How does a binder grip a surface where oily side chains sit right beside charged ones? It must cover the first kind without leaving the second short of partners. That is the problem posed by this site, a patch of helix and loop on a CRISPR-associated protein from Eubacteriaceae, and our binder is a nanobody. Nothing here has been made or tested: structures and binding effects alike are predicted.

The target, possibly a single domain: MSVFLNVSNHSSRQWSNKQRAEAEKYGKIVDIRFPPVPADISAEEVKKIAKRTFEVICQYDCSVVMLQGEFTLTYHLVNLLKQAGIRVVAACSDRQATEQVDEDGNSIKCSQFTFVQFREY

The starting nanobody: QVQLVETGGGLVQPGGSLRLSCAASGFTFKYRKMGWARQVPGKGLEWVSYIIPSGNTYYQDSVKGRFTISRDNAKSTVYLQMNSLKPEDTAVYYCATGNDFSPPNLGRLSWGQGTQVTVSS

Here is the predicted structure of the unmutated complex.
């Protein structure tokens, strides 16, 4: 029984119905928090975090991993996942800018994101 | 390139036992899901069992309690211990590796050449 692993900073409960439904085609969704990557650590320390994170992922029977977070960790983890034959994807969304009026009558710009697809790395 | 070589098939009486072995090469064995599928006469290909890198094992309902999958990462070998064999277990058994052992995705696996198991009184 394979699962869809969400390795990101956002719980799948925050996803749109479309995004959850698309992920559920691959299996039950399991959330794993994307590891924190402190700004002051070395590249070698990032590689160690990637290896530990990869080992956690390997505890799951997963068919697909959605991976979104800090770029340098993501790079290493994508390489490890691909070597293991695990599909790794990112959520792709459209940004739509809208204008709203605040309490004082000022125009403000807001962004809305609409899920489009999962795309393979 | 992925190579999978099965051994251990044969003729056995109902209630008997066989142990299948699969030697793997051409990939990083310890990071891959490994498993078995079988071609049952008249029924097509079906998954039997698989084991993920963590060591967790999965079985189709018809073989639970009778079959045991295991792996030896040092030898790059996966095994299937088959006990309490029934005539309906007669099939060509294939070693396989890949992302997803569910029926829609069996064709996307890498397979060995297969070994015949015949259970006959």
């Amino acid at each position: 029984m394979s699962v869809f692993l969400n390795v990101s900073n956002h719980s799948s409960r925050q996803w749109s119905n479309k995004q959850r439904a698309e992920a559920e085609k691959y299996g039950k969704i399991v959330d794993i928090r994307f590891p924190p990557v402190p700004a002051d650590i070395s590249a070698e320390e990032v590689k160690k975090i990637a290896k530990r994170t990869f080992e956690v992922i390997c505890q799951y029977d997963c068919s697909v991993v959605m991976l979104q977070g800090e770029f340098t960790l993501t790079y290493h983890l994508v390489n490890l996942l691909k070597q293991a034959g695990i599909r790794v994807v990112a959520a792709c969304s459209d940004r739509q800018a809208t204008e709203q009026v605040d309490e004082d009558g000022n125009s403000i710009k807001c962004s809305q994101f609409t899920f489009v697809q999962f795309r393979e790395y | 390139q992925v190579q999978l070589v099965e051994t251990g098939g044969g003729l056995v009486q109902p209630g008997g036992s066989l142990r299948l072995s699969c030697a793997a090469s051409g990939f990083t064995f310890k990071y891959r899901k490994m498993g078995w599928a079988r071609q049952v006469p008249g029924k097509g290909l079906e998954w039997v069992s698989y084991i993920i890198p963590s060591g967790n094992t999965y079985y189709q309902d018809s073989v639970k309690g009778r079959f045991t999958i295991s792996r030896d990462n040092a030898k790059s070998t996966v095994y299937l211990q088959m006990n309490s064999l029934k005539p309906e277990d007669t099939a060509v058994y294939y070693c396989a590796t890949g992302n997803d052992f569910s029926p829609p995705n069996l064709g996307r696996l890498s397979w060995g050449q297969g070994t015949q198991v015949t259970v006959s009184s």

Residues are numbered sequentially along each chain, not by an antibody scheme. Mutations are always the binder's, and each design is built on and compared with the baseline, the best so far.

We begin with S54L and R108D. Binder Ser54, in CDR2, rests against target Gln59, while Arg108, in CDR3, lies near the like charge of target Arg87. Does this pair push affinity up or down?

Prediction: Far down. No reliable binding pose emerges. An acid facing arginine looks sensible, so leucine's bulk may be the trouble, but either mutation could be responsible.

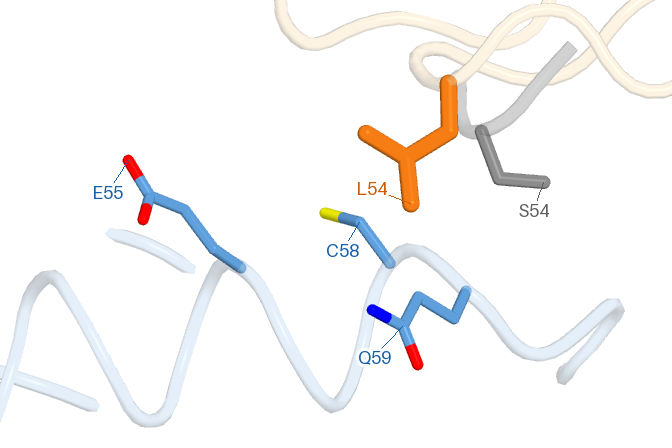
S54L near target Glu55, Cys58 and Gln59, with the old side chain gray, the new one orange and target residues blue throughout the close-ups. The close-ups each come from a single predicted structure, whose polar contacts are dashed; the discussion ignores those that don't recur across predictions.

Now take R32M, N56E, Y58R and N99W. Binder Arg32 touches target Ala84, Asn56 grazes target Gln59, Tyr58 leans on target Asp61, and Asn99 hydrogen-bonds to the backbone of target Ser63. Better, worse or a tie?

Prediction: Better, and all four enter the baseline. Met32 still touches Ala84, Glu56 has no steady partner, Arg58 forms a salt bridge with Asp61, and Trp99 settles against target Cys58, Cys62 and Ile86. Binder Tyr31 leaves Ala84 and hydrogen-bonds to target Glu55, while the backbone of binder Ser54 bonds to Gln59. Covering nonpolar surface and pairing a charge plausibly both help, though we cannot divide the credit.

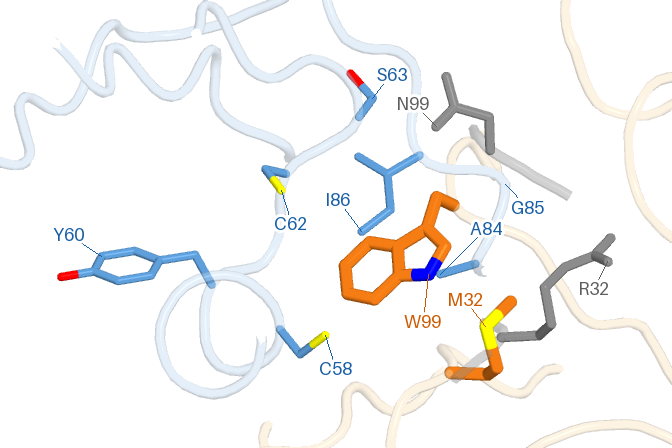
N99W and R32M among target Cys58, Cys62, Ser63, Ala84 and Ile86.

Binder Pro53 sits against target Cys58, and binder Arg58 both packs and pairs with target Asp61. Briefly: what do P53A and R58K do to binding?

Prediction: They improve it, and both are kept. Ala53 still touches Cys58, and Lys58 retains the salt bridge without the packing. Binder Lys33 gains a hydrogen bond to target Ser2, though binder Glu56 now lies near Asp61's like charge. These contacts don't clearly explain the gain.

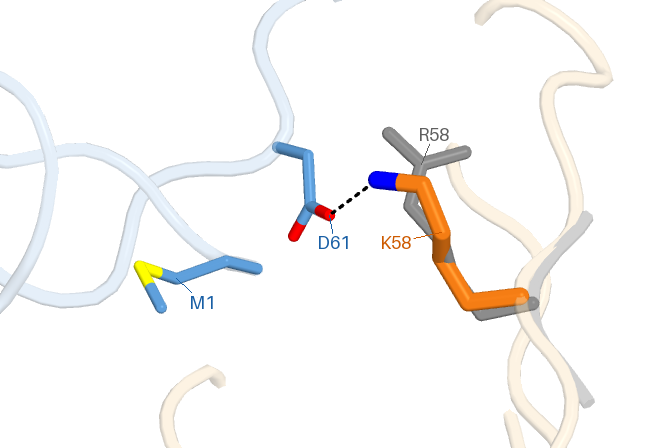
R58K beside target Met1 and Asp61.

Binder Tyr31, in CDR1, lies along the target helix at Lys51, Phe54, Glu55 and Cys58, and binder Ser54 holds target Gln59. Is Y31K with S54T an upgrade or a downgrade?

Prediction: A steep downgrade, with no dependable pose. Lysine could pair with Glu55, but it probably replaces a flat ring poorly, and threonine's extra methyl may crowd its neighbors.

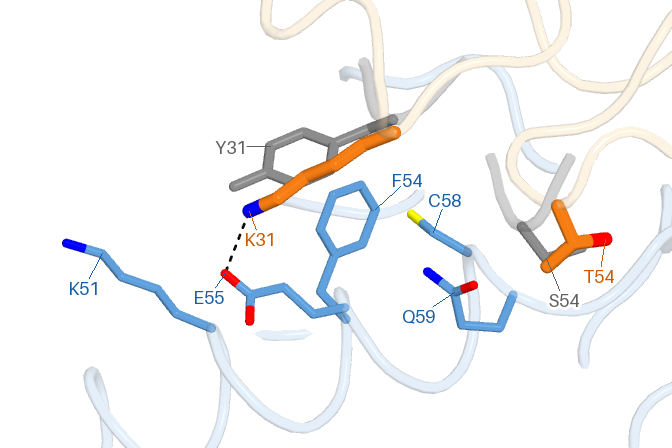
Y31K and S54T by target Lys51, Phe54, Glu55, Cys58 and Gln59.

Consider K33F and R108I. Binder Lys33 forms a salt bridge with target Asp61 and hydrogen-bonds to target Ser2 and the Cys62 backbone; binder Arg108 still neighbors target Arg87. A gain or a loss, in your view?

Prediction: Seemingly a heavy loss, without a credible complex. Phenylalanine can make none of lysine's polar bonds, which likely outweighs any relief from removing the charge at 108.

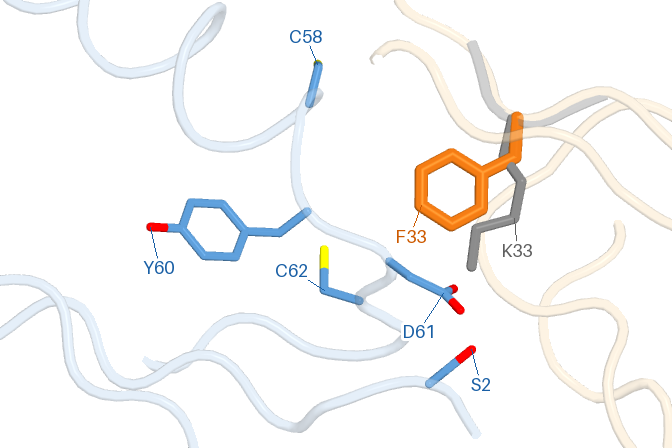
K33F overlaid on the baseline pose, near target Ser2, Asp61 and Cys62.

Next come Y50R, S54Y, K58T and W99L. Binder Tyr50 hydrogen-bonds to target Ser2 and Asp61, Ser54 meets target Gln59, and Lys58 pairs with Asp61. Binder Trp99 covers target Cys58, Cys62 and Ile86 and bonds to the Ala84 backbone. Do these mutations improve or spoil binding?

Prediction: They spoil it badly, and no placement can be trusted. Leucine offers less surface than tryptophan and no side-chain hydrogen bond, while threonine cannot form a salt bridge. Several causes may be at work.

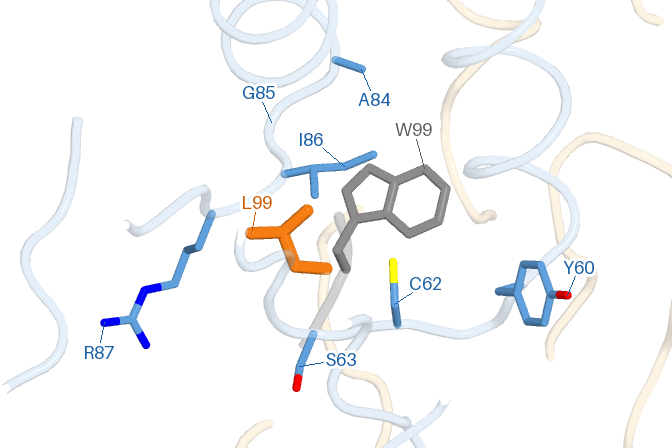
W99L near target Cys62, Ala84, Gly85 and Ile86.

In CDR3, Asp100 rests on target Ser63, and Arg108 remains near target Arg87. Would D100S with R108Y send affinity up or down?

Prediction: Sharply down. Ser100 only brushes Ser63, and Tyr108 finds no lasting partner. Binder Lys33 loses its bond to target Ser2, and binder Trp99 its bond to target Ala84, suggesting that these positions help hold the loop in place.

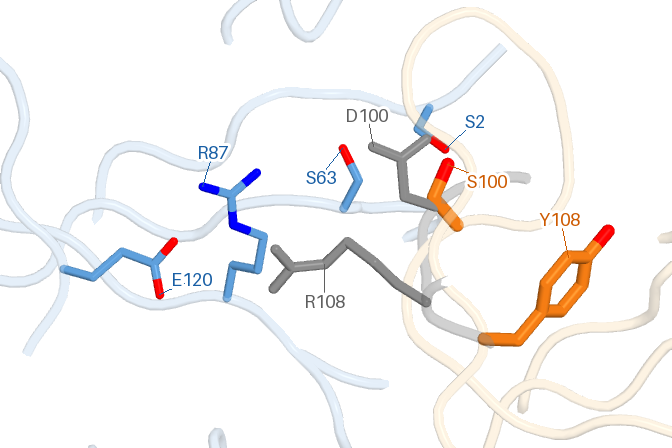
D100S and R108Y with target Ser2, Ser63, Arg87 and Glu120.

Y31R and Y50G replace two binder tyrosines, the first on the target helix, the second bonded to target Ser2 and Asp61. How would you tag this design: better, worse or tie?

Prediction: Much worse, with no convincing pose. Arginine may suit the helix no better than lysine, and glycine may loosen the strand leading into CDR2.

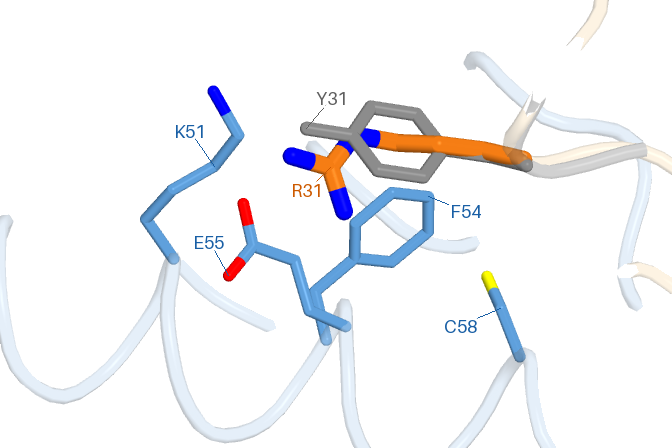
Y31R overlaid on the baseline pose, against target Lys51, Phe54, Glu55 and Cys58.

Try Y31R, K33T, W99M and R108E. The old residues meet the target at the helix, Asp61, the patch around Ile86, and near Arg87, respectively. The effect on binding?

Prediction: It is severely impaired, and the binder finds no settled position. Any attraction between Glu108 and Arg87 apparently cannot repay the loss of aromatic packing and a salt bridge.

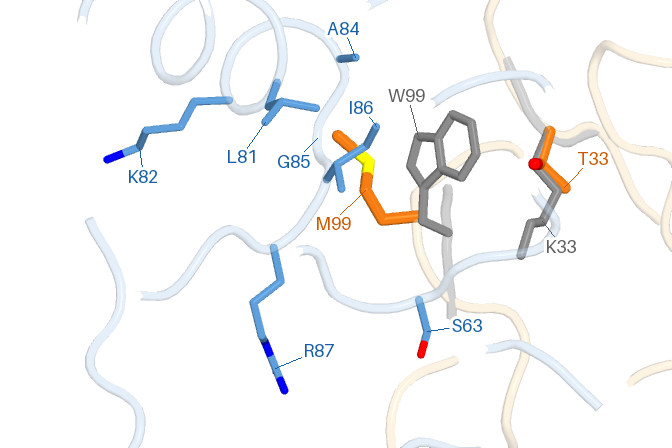
W99M and K33T overlaid on the baseline pose, with target Ser63, Ala84, Gly85 and Ile86.

What about Y31W and Y50F? Binder Tyr31 hydrogen-bonds to target Glu55, and binder Tyr50 to target Ser2 and Asp61; both positions stay aromatic. Upgrade or downgrade?

Prediction: A large downgrade. Trp31 still covers target Phe54, Glu55 and Cys58, and Phe50 touches Asp61, but neither keeps its hydrogen bonding. Binder Trp99 shifts from target Cys62 toward Gly85. A ring alone may be insufficient at 31, or phenylalanine may cover Asp61 without satisfying it.

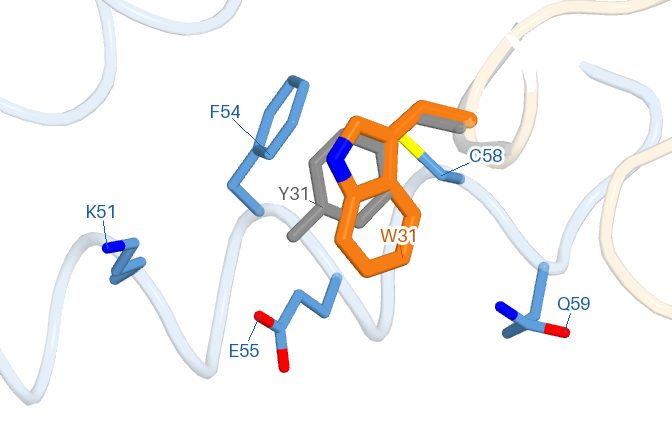
Y31W beside target Lys51, Phe54, Glu55 and Cys58.

Binder Ile52 nestles against target Tyr60 and Asp61, and binder Tyr31 against the helix. Would you call Y31A with I52L a gain or a loss?

Prediction: Seemingly a major loss, leaving the pose uncertain. Alanine removes the ring, which could be reason enough, so we learn little about leucine's different branching.

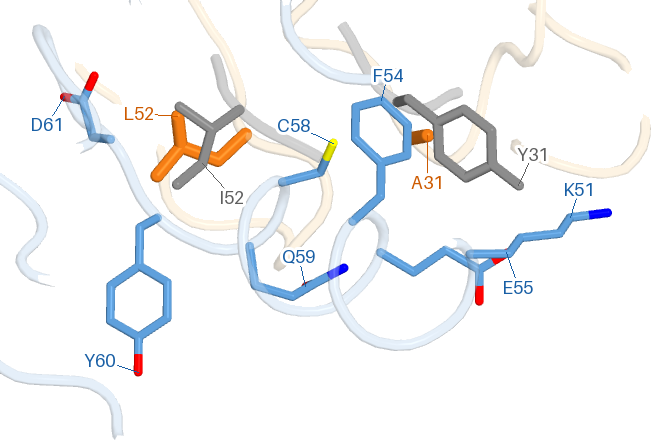
Y31A and I52L near target Phe54, Glu55, Cys58, Tyr60 and Asp61.

Binder Met32 touches target Ala84, while binder Ile52, Ala53 and Ser54 line the target from Cys58 to Asp61. Do M32V, I52N, A53S and S54Y tend to improve binding or spoil it?

Prediction: They tend to spoil it greatly, with no trustworthy complex. Asparagine gives up a nonpolar contact, and tyrosine may be too large for serine's place.

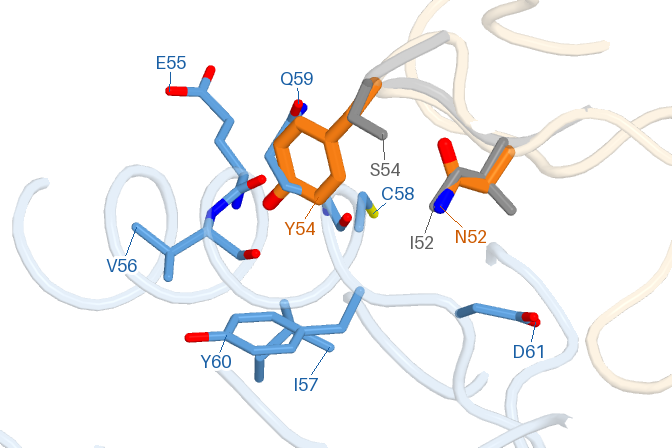
S54Y and I52N overlaid on the baseline pose, along target Cys58, Gln59, Tyr60 and Asp61.

S54D and W99E put acids where the binder meets target Gln59 and the patch around target Ile86. Which way does affinity move?

Prediction: Far down, and no clear pose remains. Burying a carboxylate against nonpolar surface is costly, and the target's Glu55 and Asp61 may repel the added charge.

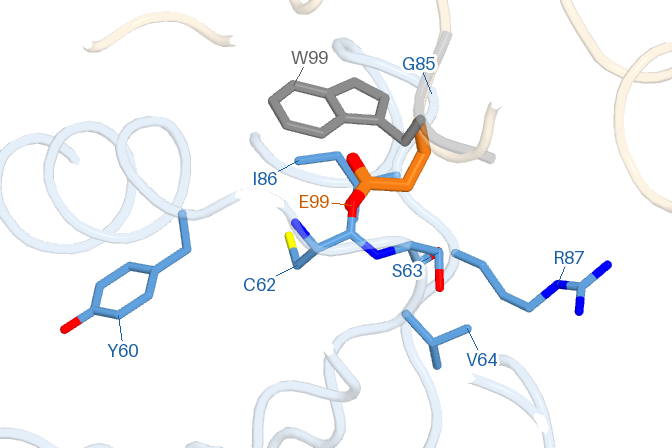
W99E near target Cys62, Ser63, Ile86 and Arg87.

Now Y50T and F101W. Binder Tyr50 bonds to target Ser2 and Asp61, whereas Phe101, in CDR3, has no steady contact with the target. Better, worse or tie?

Prediction: Better, and both join the baseline. Neither new residue consistently touches the target. Binder Lys58 gains a hydrogen bond to the backbone of target Met1, but binder Lys33 loses its bonds to Ser2 and Cys62, and binder Tyr31 leaves target Lys51. The contacts don't account for the improvement, though they suggest Tyr50's bonds are dispensable.

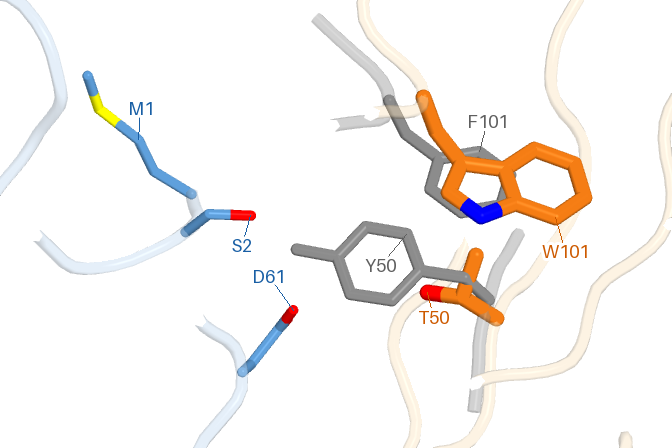
Y50T and F101W with target Met1, Ser2 and Asp61.

Binder Tyr31 now covers target Phe54, Glu55 and Cys58, and binder Ser54 still bonds through its backbone to target Gln59. Briefly: Y31T with S54T, and binding?

Prediction: They impair it. Thr31 reaches only Cys58, and Thr54 touches Gln59 without the hydrogen bond. Threonine keeps a hydroxyl at both positions, so reach and shape probably matter too.

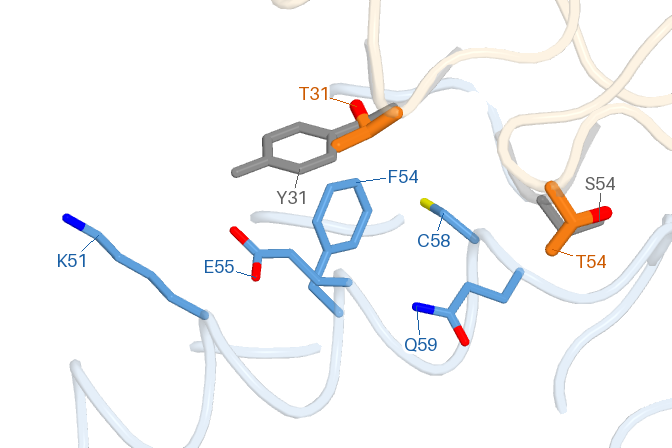
Y31T and S54T along target Phe54, Glu55, Cys58 and Gln59.

Take Y31A, I52T, S54T and D100Y. The old residues touch the target's helix, Tyr60 and Asp61, Gln59, and Ser63, respectively. Is this an upgrade or a downgrade?

Prediction: A severe downgrade, without a reliable pose. Lost packing at 31 and 52 is a plausible cause, and it obscures whatever Tyr100 contributes.

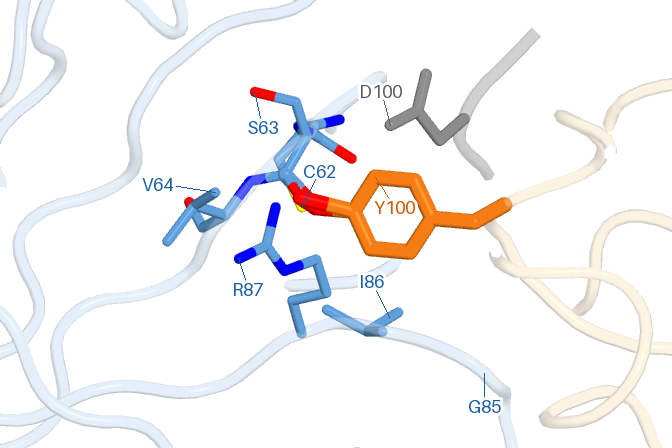
D100Y near target Cys62, Ser63, Val64 and Arg87.

The best design is therefore the baseline carrying R32M, Y50T, P53A, N56E, Y58K, N99W and F101W. It is predicted to bind far better than the start, with a confidently modelled interface.

Its sequence: QVQLVETGGGLVQPGGSLRLSCAASGFTFKYMKMGWARQVPGKGLEWVSTIIASGETKYQDSVKGRFTISRDNAKSTVYLQMNSLKPEDTAVYYCATGWDWSPPNLGRLSWGQGTQVTVSS

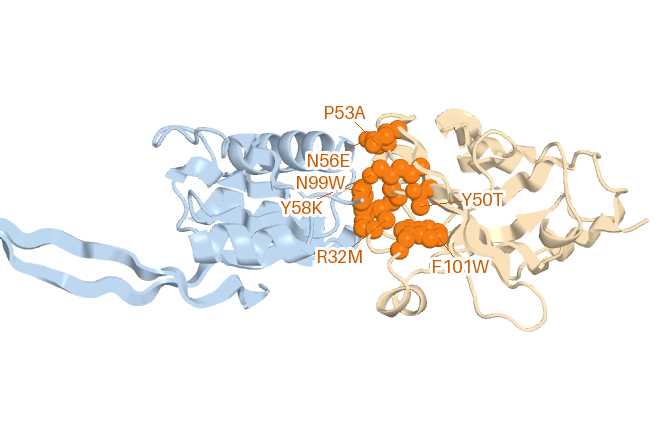
The whole final complex, with the target pale blue, the binder pale orange and side chains that differ from the start as orange spheres.

So what does this target want? The predictions favor tyrosine at binder position 31, covering target Phe54 and Cys58 while bonding to Glu55, and tryptophan at 99, covering target Cys58 and Ile86 while bonding to the Ala84 backbone. They favor positive charges, here lysines, at binder 33 and 58 around target Asp61. Supporting these are isoleucine at 52 against target Tyr60, a small serine at 54 beside target Gln59, methionine at 32 by target Ala84, and aspartate at 100 on target Ser63.

The predictions argue against replacing either main aromatic residue, enlarging binder Ser54 or removing the charges facing Asp61. Nor does any design that replaces binder Arg108 come out ahead, despite its like-charged neighbor. Because every design changes several residues together, these preferences are inferences from combinations.